Designing an antibody Fv against a halobacterial DUF4164 protein

The target was a DUF4164 family protein from Halobacteria, possibly a single domain of it.

Target sequence: MTRTELAAASDTLREAANTAASDLATRLDEQAETVADLADRATGPDHGRLARLEHSLRDIQREADEDVAHRIDTALEEIRVYRATVEGV

Starting Fv: VH: EVQLVESGGGLVQPGGSLRLSCAASGFDISLSAMNWVRQAPGKGLEWVSWILRVRGIAYYADSVKGRFTISRDNAKNSLSLQMNSLRDEDTAVYYCARNGIYVLSGGFGVWGQGTTVTVSS VL: DIQMTQSPSSVSASVGDRVTITCRASQGINNELAWYQQKPGKAPKFLIYAADILQSGVPSRFSGSGSGTDFTLTISSLQPEDFATYYCLQNYYISWTFGGGTKVEIK

A model of the two together, with the target as the first chain:
Amino acid sequence: MTRTELAAASDTLREAANTAASDLATRLDEQAETVADLADRATGPDHGRLARLEHSLRDIQREADEDVAHRIDTALEEIRVYRATVEGV
Amino acid sequence: EVQLVESGGGLVQPGGSLRLSCAASGFDISLSAMNWVRQAPGKGLEWVSWILRVRGIAYYADSVKGRFTISRDNAKNSLSLQMNSLRDEDTAVYYCARNGIYVLSGGFGVWGQGTTVTVSS
Amino acid sequence: DIQMTQSPSSVSASVGDRVTITCRASQGINNELAWYQQKPGKAPKFLIYAADILQSGVPSRFSGSGSGTDFTLTISSLQPEDFATYYCLQNYYISWTFGGGTKVEIK
């Protein structure tokens, strides 16, 4: 069962990679792949895993131009929509 | 110049309703996640509601859930807060605030000057 | 909800003093903490995000530190414009929650 919000985030990150500088593009593609895997795993990611993912994306975002940064914001919003459904600690 | 201006505050009886507006200028409100934050007289800040860019999905503090509705009117470049079933503890200055570039950093980079809501018999 | 506890609730200080404000989360929030400054009658001003990253335009005398549950805002040399109330905010779990505030007053 695919987690729709995480799948949407992965698609958005791949689109961002298509417009990013080459070293950021590689990092964004790696993150997109990670998120796609989390979307399809039998057990969904917990808050801690999602927080680490978001931290990695913000690190990339700080190096990105405005267009790529806004695309990363869109992916981060999708991750938070999913994260809001995850049970608390 | 990026600005947010709140309006619609006033005096209302408990159980009443009020609709706050926040006019945005200098940026397109459809491209930003937006928030309401309130501050009761002499008290600290309390986050009230968050509306995302993604499909306009909204979240609320437990204290207002079911009573308040955040919405965005992209044609008017404005944010609204519909407040129903108002209580004494809803008395506060209400601010609208825009998330910065890093929407999930906890940063509200642009704030309005606030509008005052007083809930009193 | 995650409770955010700030201390002290107020501090009296002189221009040039080093001021330290702490914020404790009731649960681990990694580095997902922001700091705000608010002067009377004004909207809050965003200072720091991700516990230790200064927002553009914030003077370098402000710094943040911490992770997990314990966080600190430091003003290395207090200036007249720094007398204000300071709030932390966690953005790890919705609902976002502010600390109760720390008022920095002139001695």

The site was mostly helical, with acidic residues (D73, E77, E78) and arginines (R58, R62, R80, R83). Binder residues carry H: or L: for the heavy or light chain, and target residues have no prefix. Numbering is sequential along each chain. All structures and outcomes here were computed, and none was checked in the laboratory. Each round was compared with the best design so far, the baseline.

1. H:R55H replaced a CDR-H2 arginine that formed a salt bridge with E78. Predicted binding was greatly reduced. Histidine found no steady partner, probably being too short and mostly uncharged, and H:W50 lost its contact with R80.

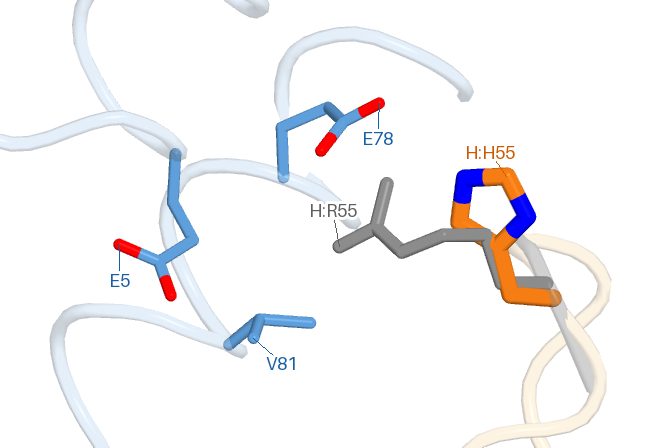
H:R55H is shown near E78 and V81, with the old side chain gray, the new one orange and target residues blue. In every panel, a dashed line is a polar contact in that particular model; only those that persist from model to model count as bonds in the text.

2. H:A33Q, H:R55K and L:Y49R changed residues that, respectively, grazed E77, paired with E78 and grazed R62. By the model, this variant was far less likely to bind. It could not be placed reliably, and no single replacement could be blamed.

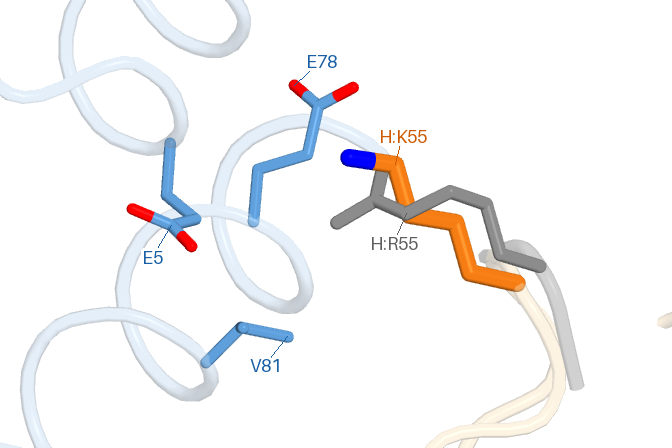
H:R55K is shown near E78 and V81.

3. H:R55G removed the side chain that paired with E78. Predicted affinity was much lower. The binding geometry was uncertain, but lost charge pairing and a more flexible loop were plausible causes.

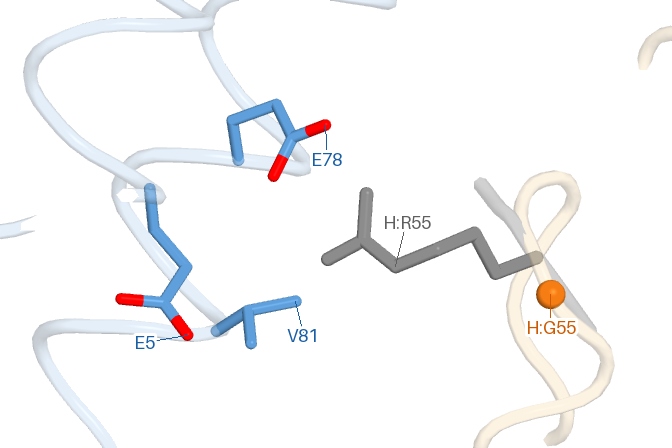
H:R55G is overlaid on the earlier pose, near E78 and V81.

4. H:V54H, H:R55K and H:I101M came together. The valine had lain against E77 and E78, the arginine had paired with E78, and the isoleucine had brushed Q61, A69 and D73. The modelled interaction got weaker. Histidine kept valine's contacts and methionine met A69, but lysine, though positive, did not hold E78. That loss was a likely cause, although it was not isolated.

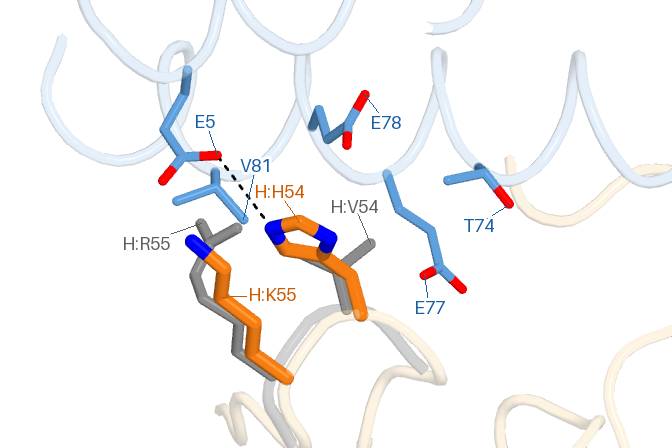
H:V54H and H:R55K are shown with E77, E78 and V81.

5. L:E32V replaced a CDR-L1 glutamate that formed salt bridges with R80 and R83 while lying near the like-charged E54. Predicted binding fell sharply. The model found no dependable placement, suggesting that the salt bridges had outweighed any repulsion from E54.

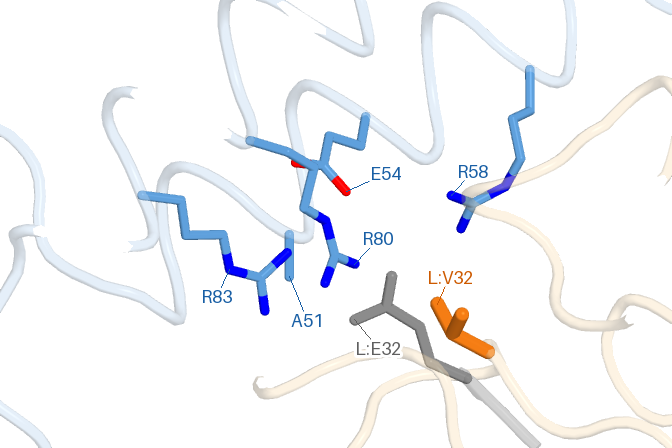
L:E32V is overlaid on the earlier pose, near E54, R80 and R83.

6. L:I53Y changed a CDR-L2 residue that scarcely reached R62. Predicted affinity was higher, and the variant became the baseline. Tyrosine rested against R62 and hydrogen-bonded to it, so its longer reach and polar tip probably helped.

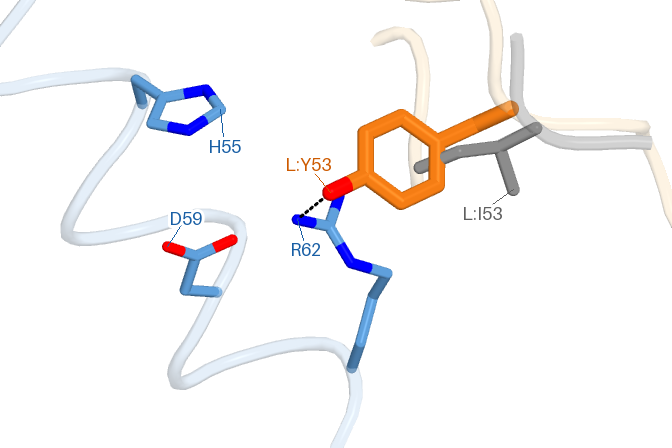
L:I53Y is shown with H55, D59 and R62.

7. H:R55E reversed the charge of the residue paired with E78. The modelled interaction became much weaker. Glutamate made no lasting contact, presumably because attraction to E78 had turned into repulsion.

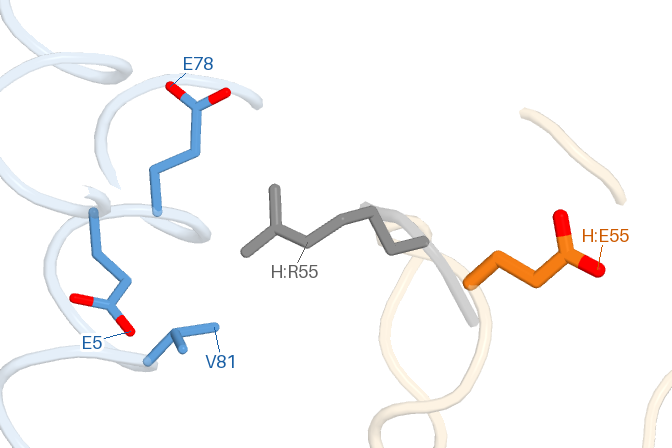
H:R55E is shown near E78 and V81.

8. H:Y59R replaced a CDR-H2 tyrosine resting on A84. The model rated binding far less likely. Arginine still touched A84, but H:W50 lost R80. A positive charge near R80 may have disturbed that packing.

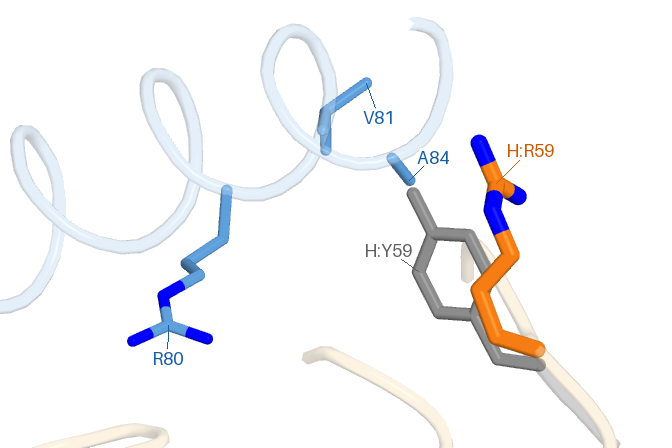
H:Y59R is shown with R80, V81 and A84.

9. H:Y59W, H:G100S and H:S105D altered the tyrosine on A84 and two CDR-H3 residues that skimmed D73 and R58, respectively. Predicted binding was reduced. Tryptophan covered V81 and A84, the new serine had no steady partner, and aspartate lay against R58. These contacts did not explain the decline.

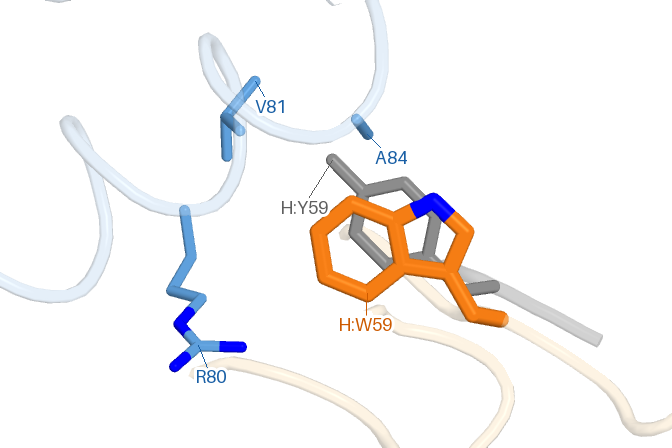
H:Y59W is shown with R80, V81 and A84.

10. H:V54N replaced the valine that lay against E77 and E78 and hydrogen-bonded to E77 through its backbone. Predicted affinity dropped steeply. Asparagine kept that bond and added one to E78, while H:L104 gained contacts with R58 and L76. Valine's packing was gone, however, and the new bonds may not have repaid the cost of stripping water from an amide.

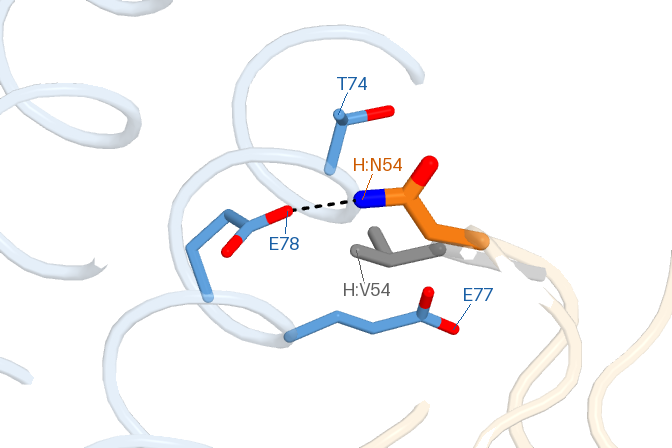
H:V54N is shown with T74, E77 and E78.

11. H:R53N changed a CDR-H2 arginine that touched T74 and E77, with a hydrogen bond to the first and a salt bridge to the second. Predicted binding was about unchanged, and the baseline stayed. Only the backbone hydrogen bond to E77 survived, suggesting that the side chain contributed little overall.

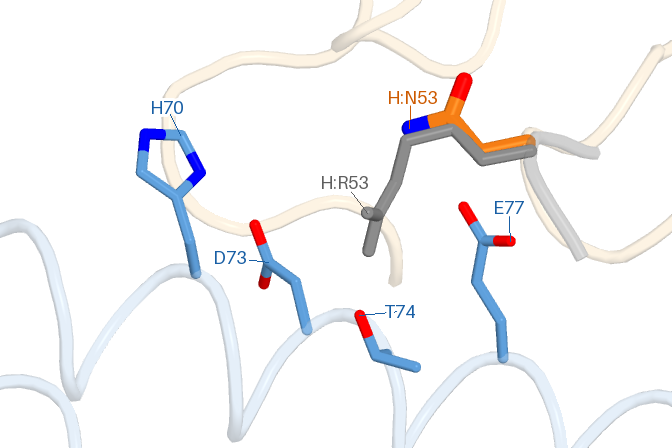
H:R53N is shown with D73, T74 and E77.

12. H:V54I, H:V103S and L:N30F were combined. In the baseline, H:V54 lay against E77 and E78, H:V103 had no stable contact, and L:N30 touched A51. The modelled interaction got stronger, and all three were carried forward. Isoleucine kept valine's contacts, the serine backbone hydrogen-bonded to R58 and D73, and phenylalanine spread across A51, R52 and H55. L:I94 also reached A84. Broader packing and the new bonds could both have helped, but their shares were not separable.

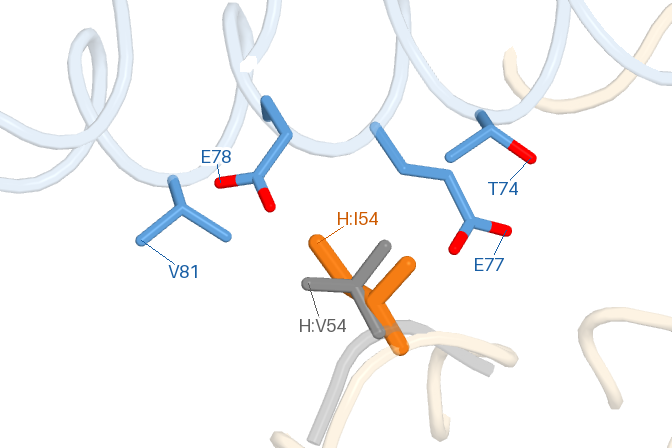
H:V54I is shown with E77, E78 and V81.

13. H:R53Y replaced the arginine that now touched H70, D73 and T74 and still paired with E77. Predicted affinity stayed about level, so arginine was retained. Tyrosine lay against H70 and E77, hydrogen-bonded to T74 and kept the backbone bond to E77. Again the salt bridge appeared dispensable.

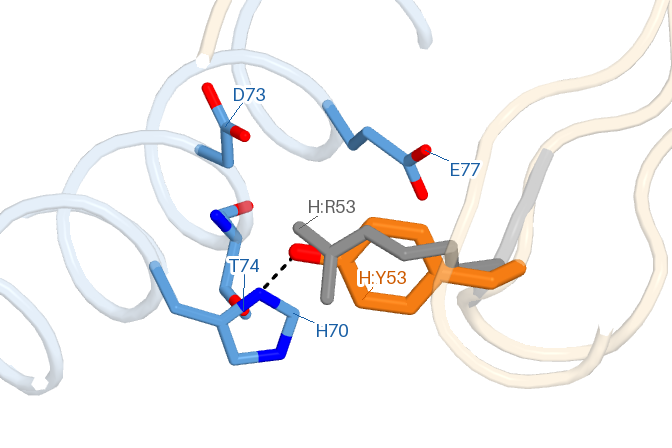
H:R53Y is shown with H70, T74 and E77.

14. L:F30Y added a hydroxyl to the CDR-L1 ring covering A51, R52 and H55. By the model, binding was about as likely as before, and the baseline stood. Tyrosine covered the same residues, so the ring seemed to be what mattered. New backbone bonds from H:L104 to R58 and from L:Y93 to R80 brought no evident benefit.

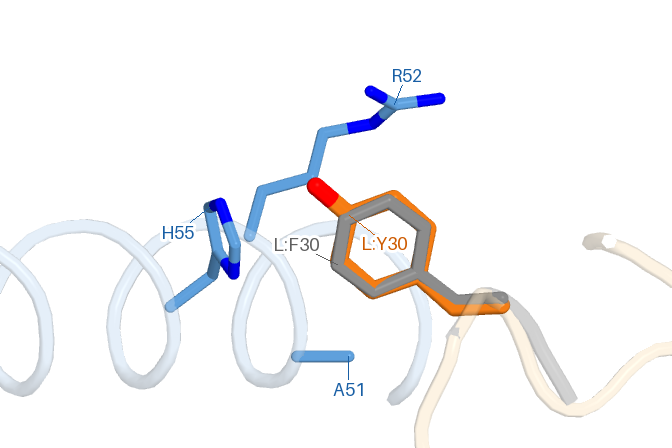
L:F30Y is shown with A51, R52 and H55.

15. L:Y92T replaced a CDR-L3 tyrosine that rested on H47 and A51 and hydrogen-bonded to the G48 backbone. Predicted affinity was lower. Threonine kept only a backbone bond to R83. L:F30 traded R52 and H55 for H47 and G48, and a hydrogen bond to R62 passed from L:Y53 to L:Y49. The large ring had probably both filled this patch and supported its neighbor.

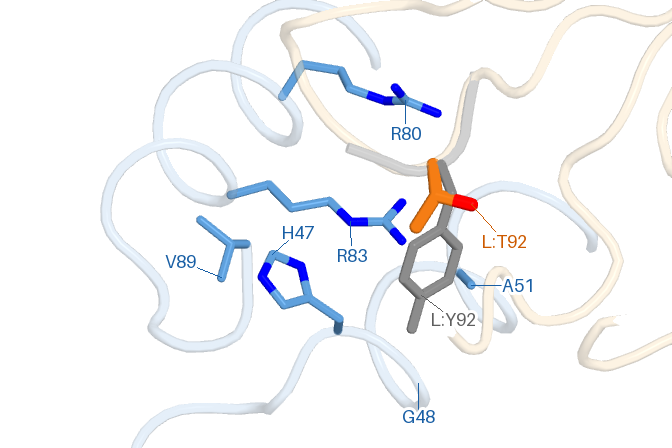
L:Y92T is shown with H47, G48, A51 and R83.

16. H:L104A shortened a CDR-H3 leucine lying against E77 and R80. Predicted binding improved, giving a new baseline. Alanine still touched R80 and now hydrogen-bonded to it through its backbone. L:Y92 gained packing with G48 and L:Y93 a bond to the G88 backbone, though L:I94 left A84. The smaller side chain may have let the loop settle closer.

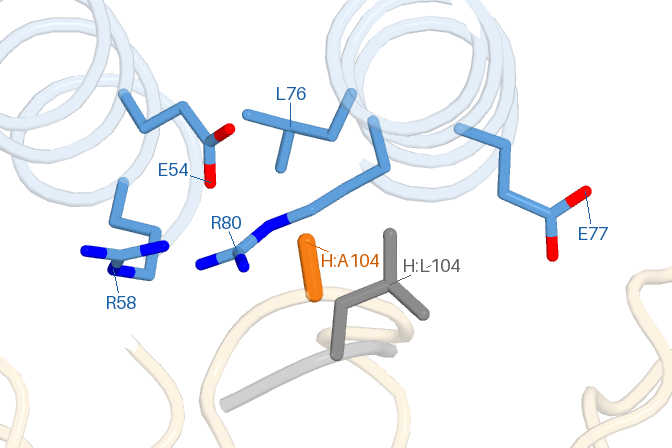
H:L104A is shown with L76, E77 and R80.

17. L:Y53H exchanged the ring that lay against R62 and hydrogen-bonded to it. The modelled interaction was essentially unchanged, and tyrosine was kept. Histidine made both contacts too, suggesting that either polar ring served.

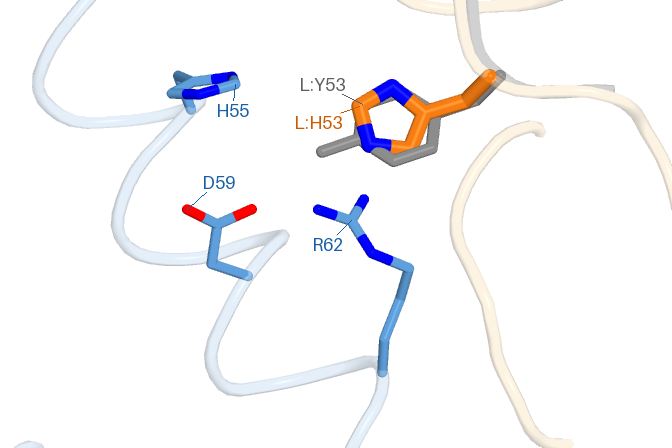
L:Y53H is shown with H55, D59 and R62.

18. L:Y93D replaced a CDR-L3 tyrosine that touched H47 and G88 and hydrogen-bonded to the G88 backbone. The variant was less likely to bind, by the model. Aspartate formed a salt bridge with R83, but the Fv shifted. CDR-H2 gained packing with R80 and V81, while H:R55 lost its salt bridge to E78, L:Q27 lost V89 and L:F30 lost A51. The rearrangement apparently cost more than it gained.

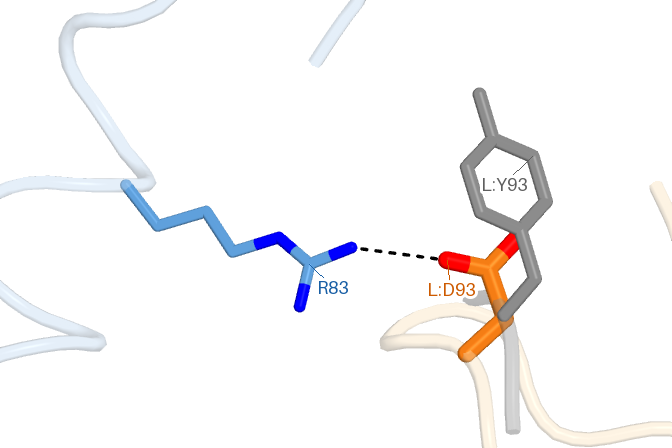
L:Y93D is shown near R83, with the old binder overlaid on the new pose.

The best design came from round 16 and carried H:V54I, H:V103S, H:L104A, L:N30F and L:I53Y. Its predicted affinity was much higher than that of the starting Fv, and its interface was modelled with confidence.

Final Fv: VH: EVQLVESGGGLVQPGGSLRLSCAASGFDISLSAMNWVRQAPGKGLEWVSWILRIRGIAYYADSVKGRFTISRDNAKNSLSLQMNSLRDEDTAVYYCARNGIYSASGGFGVWGQGTTVTVSS VL: DIQMTQSPSSVSASVGDRVTITCRASQGIFNELAWYQQKPGKAPKFLIYAADYLQSGVPSRFSGSGSGTDFTLTISSLQPEDFATYYCLQNYYISWTFGGGTKVEIK

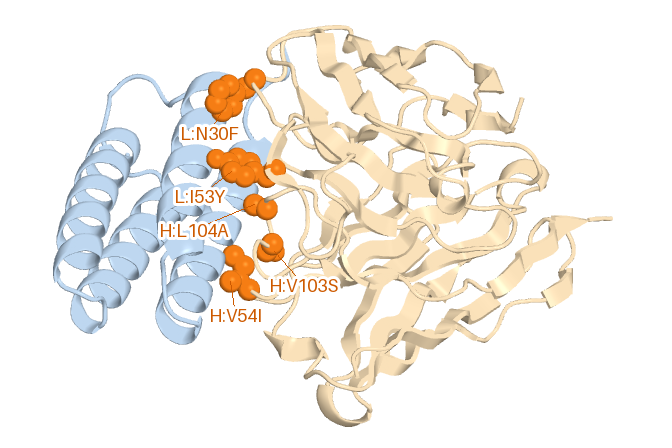
The final complex is shown with the target pale blue, the binder pale orange and the changed side chains as orange spheres.

For this target, the predictions favored two charged anchors: arginine at H:55 facing E78, and glutamate at L:32 among R58, R80 and R83. Around them they favored aromatic rings, with tyrosines at L:92 and L:93 near H47, tyrosine at H:59 on A84, and tyrosine or histidine at L:53 against R62. H:54 suited a branched nonpolar side chain and H:104 a small one. Phenylalanine at L:30, where tyrosine did about as well, was favored only as part of a set with isoleucine at H:54 and serine at H:103. H:53 tolerated quite different side chains, all of which kept its backbone bond to E77.

The predictions argued against replacing either anchor, putting asparagine at H:54, shrinking L:92, or introducing arginine at H:59 or aspartate at L:93. A new hydrogen bond or salt bridge did not ensure better predicted binding when existing packing was lost with it.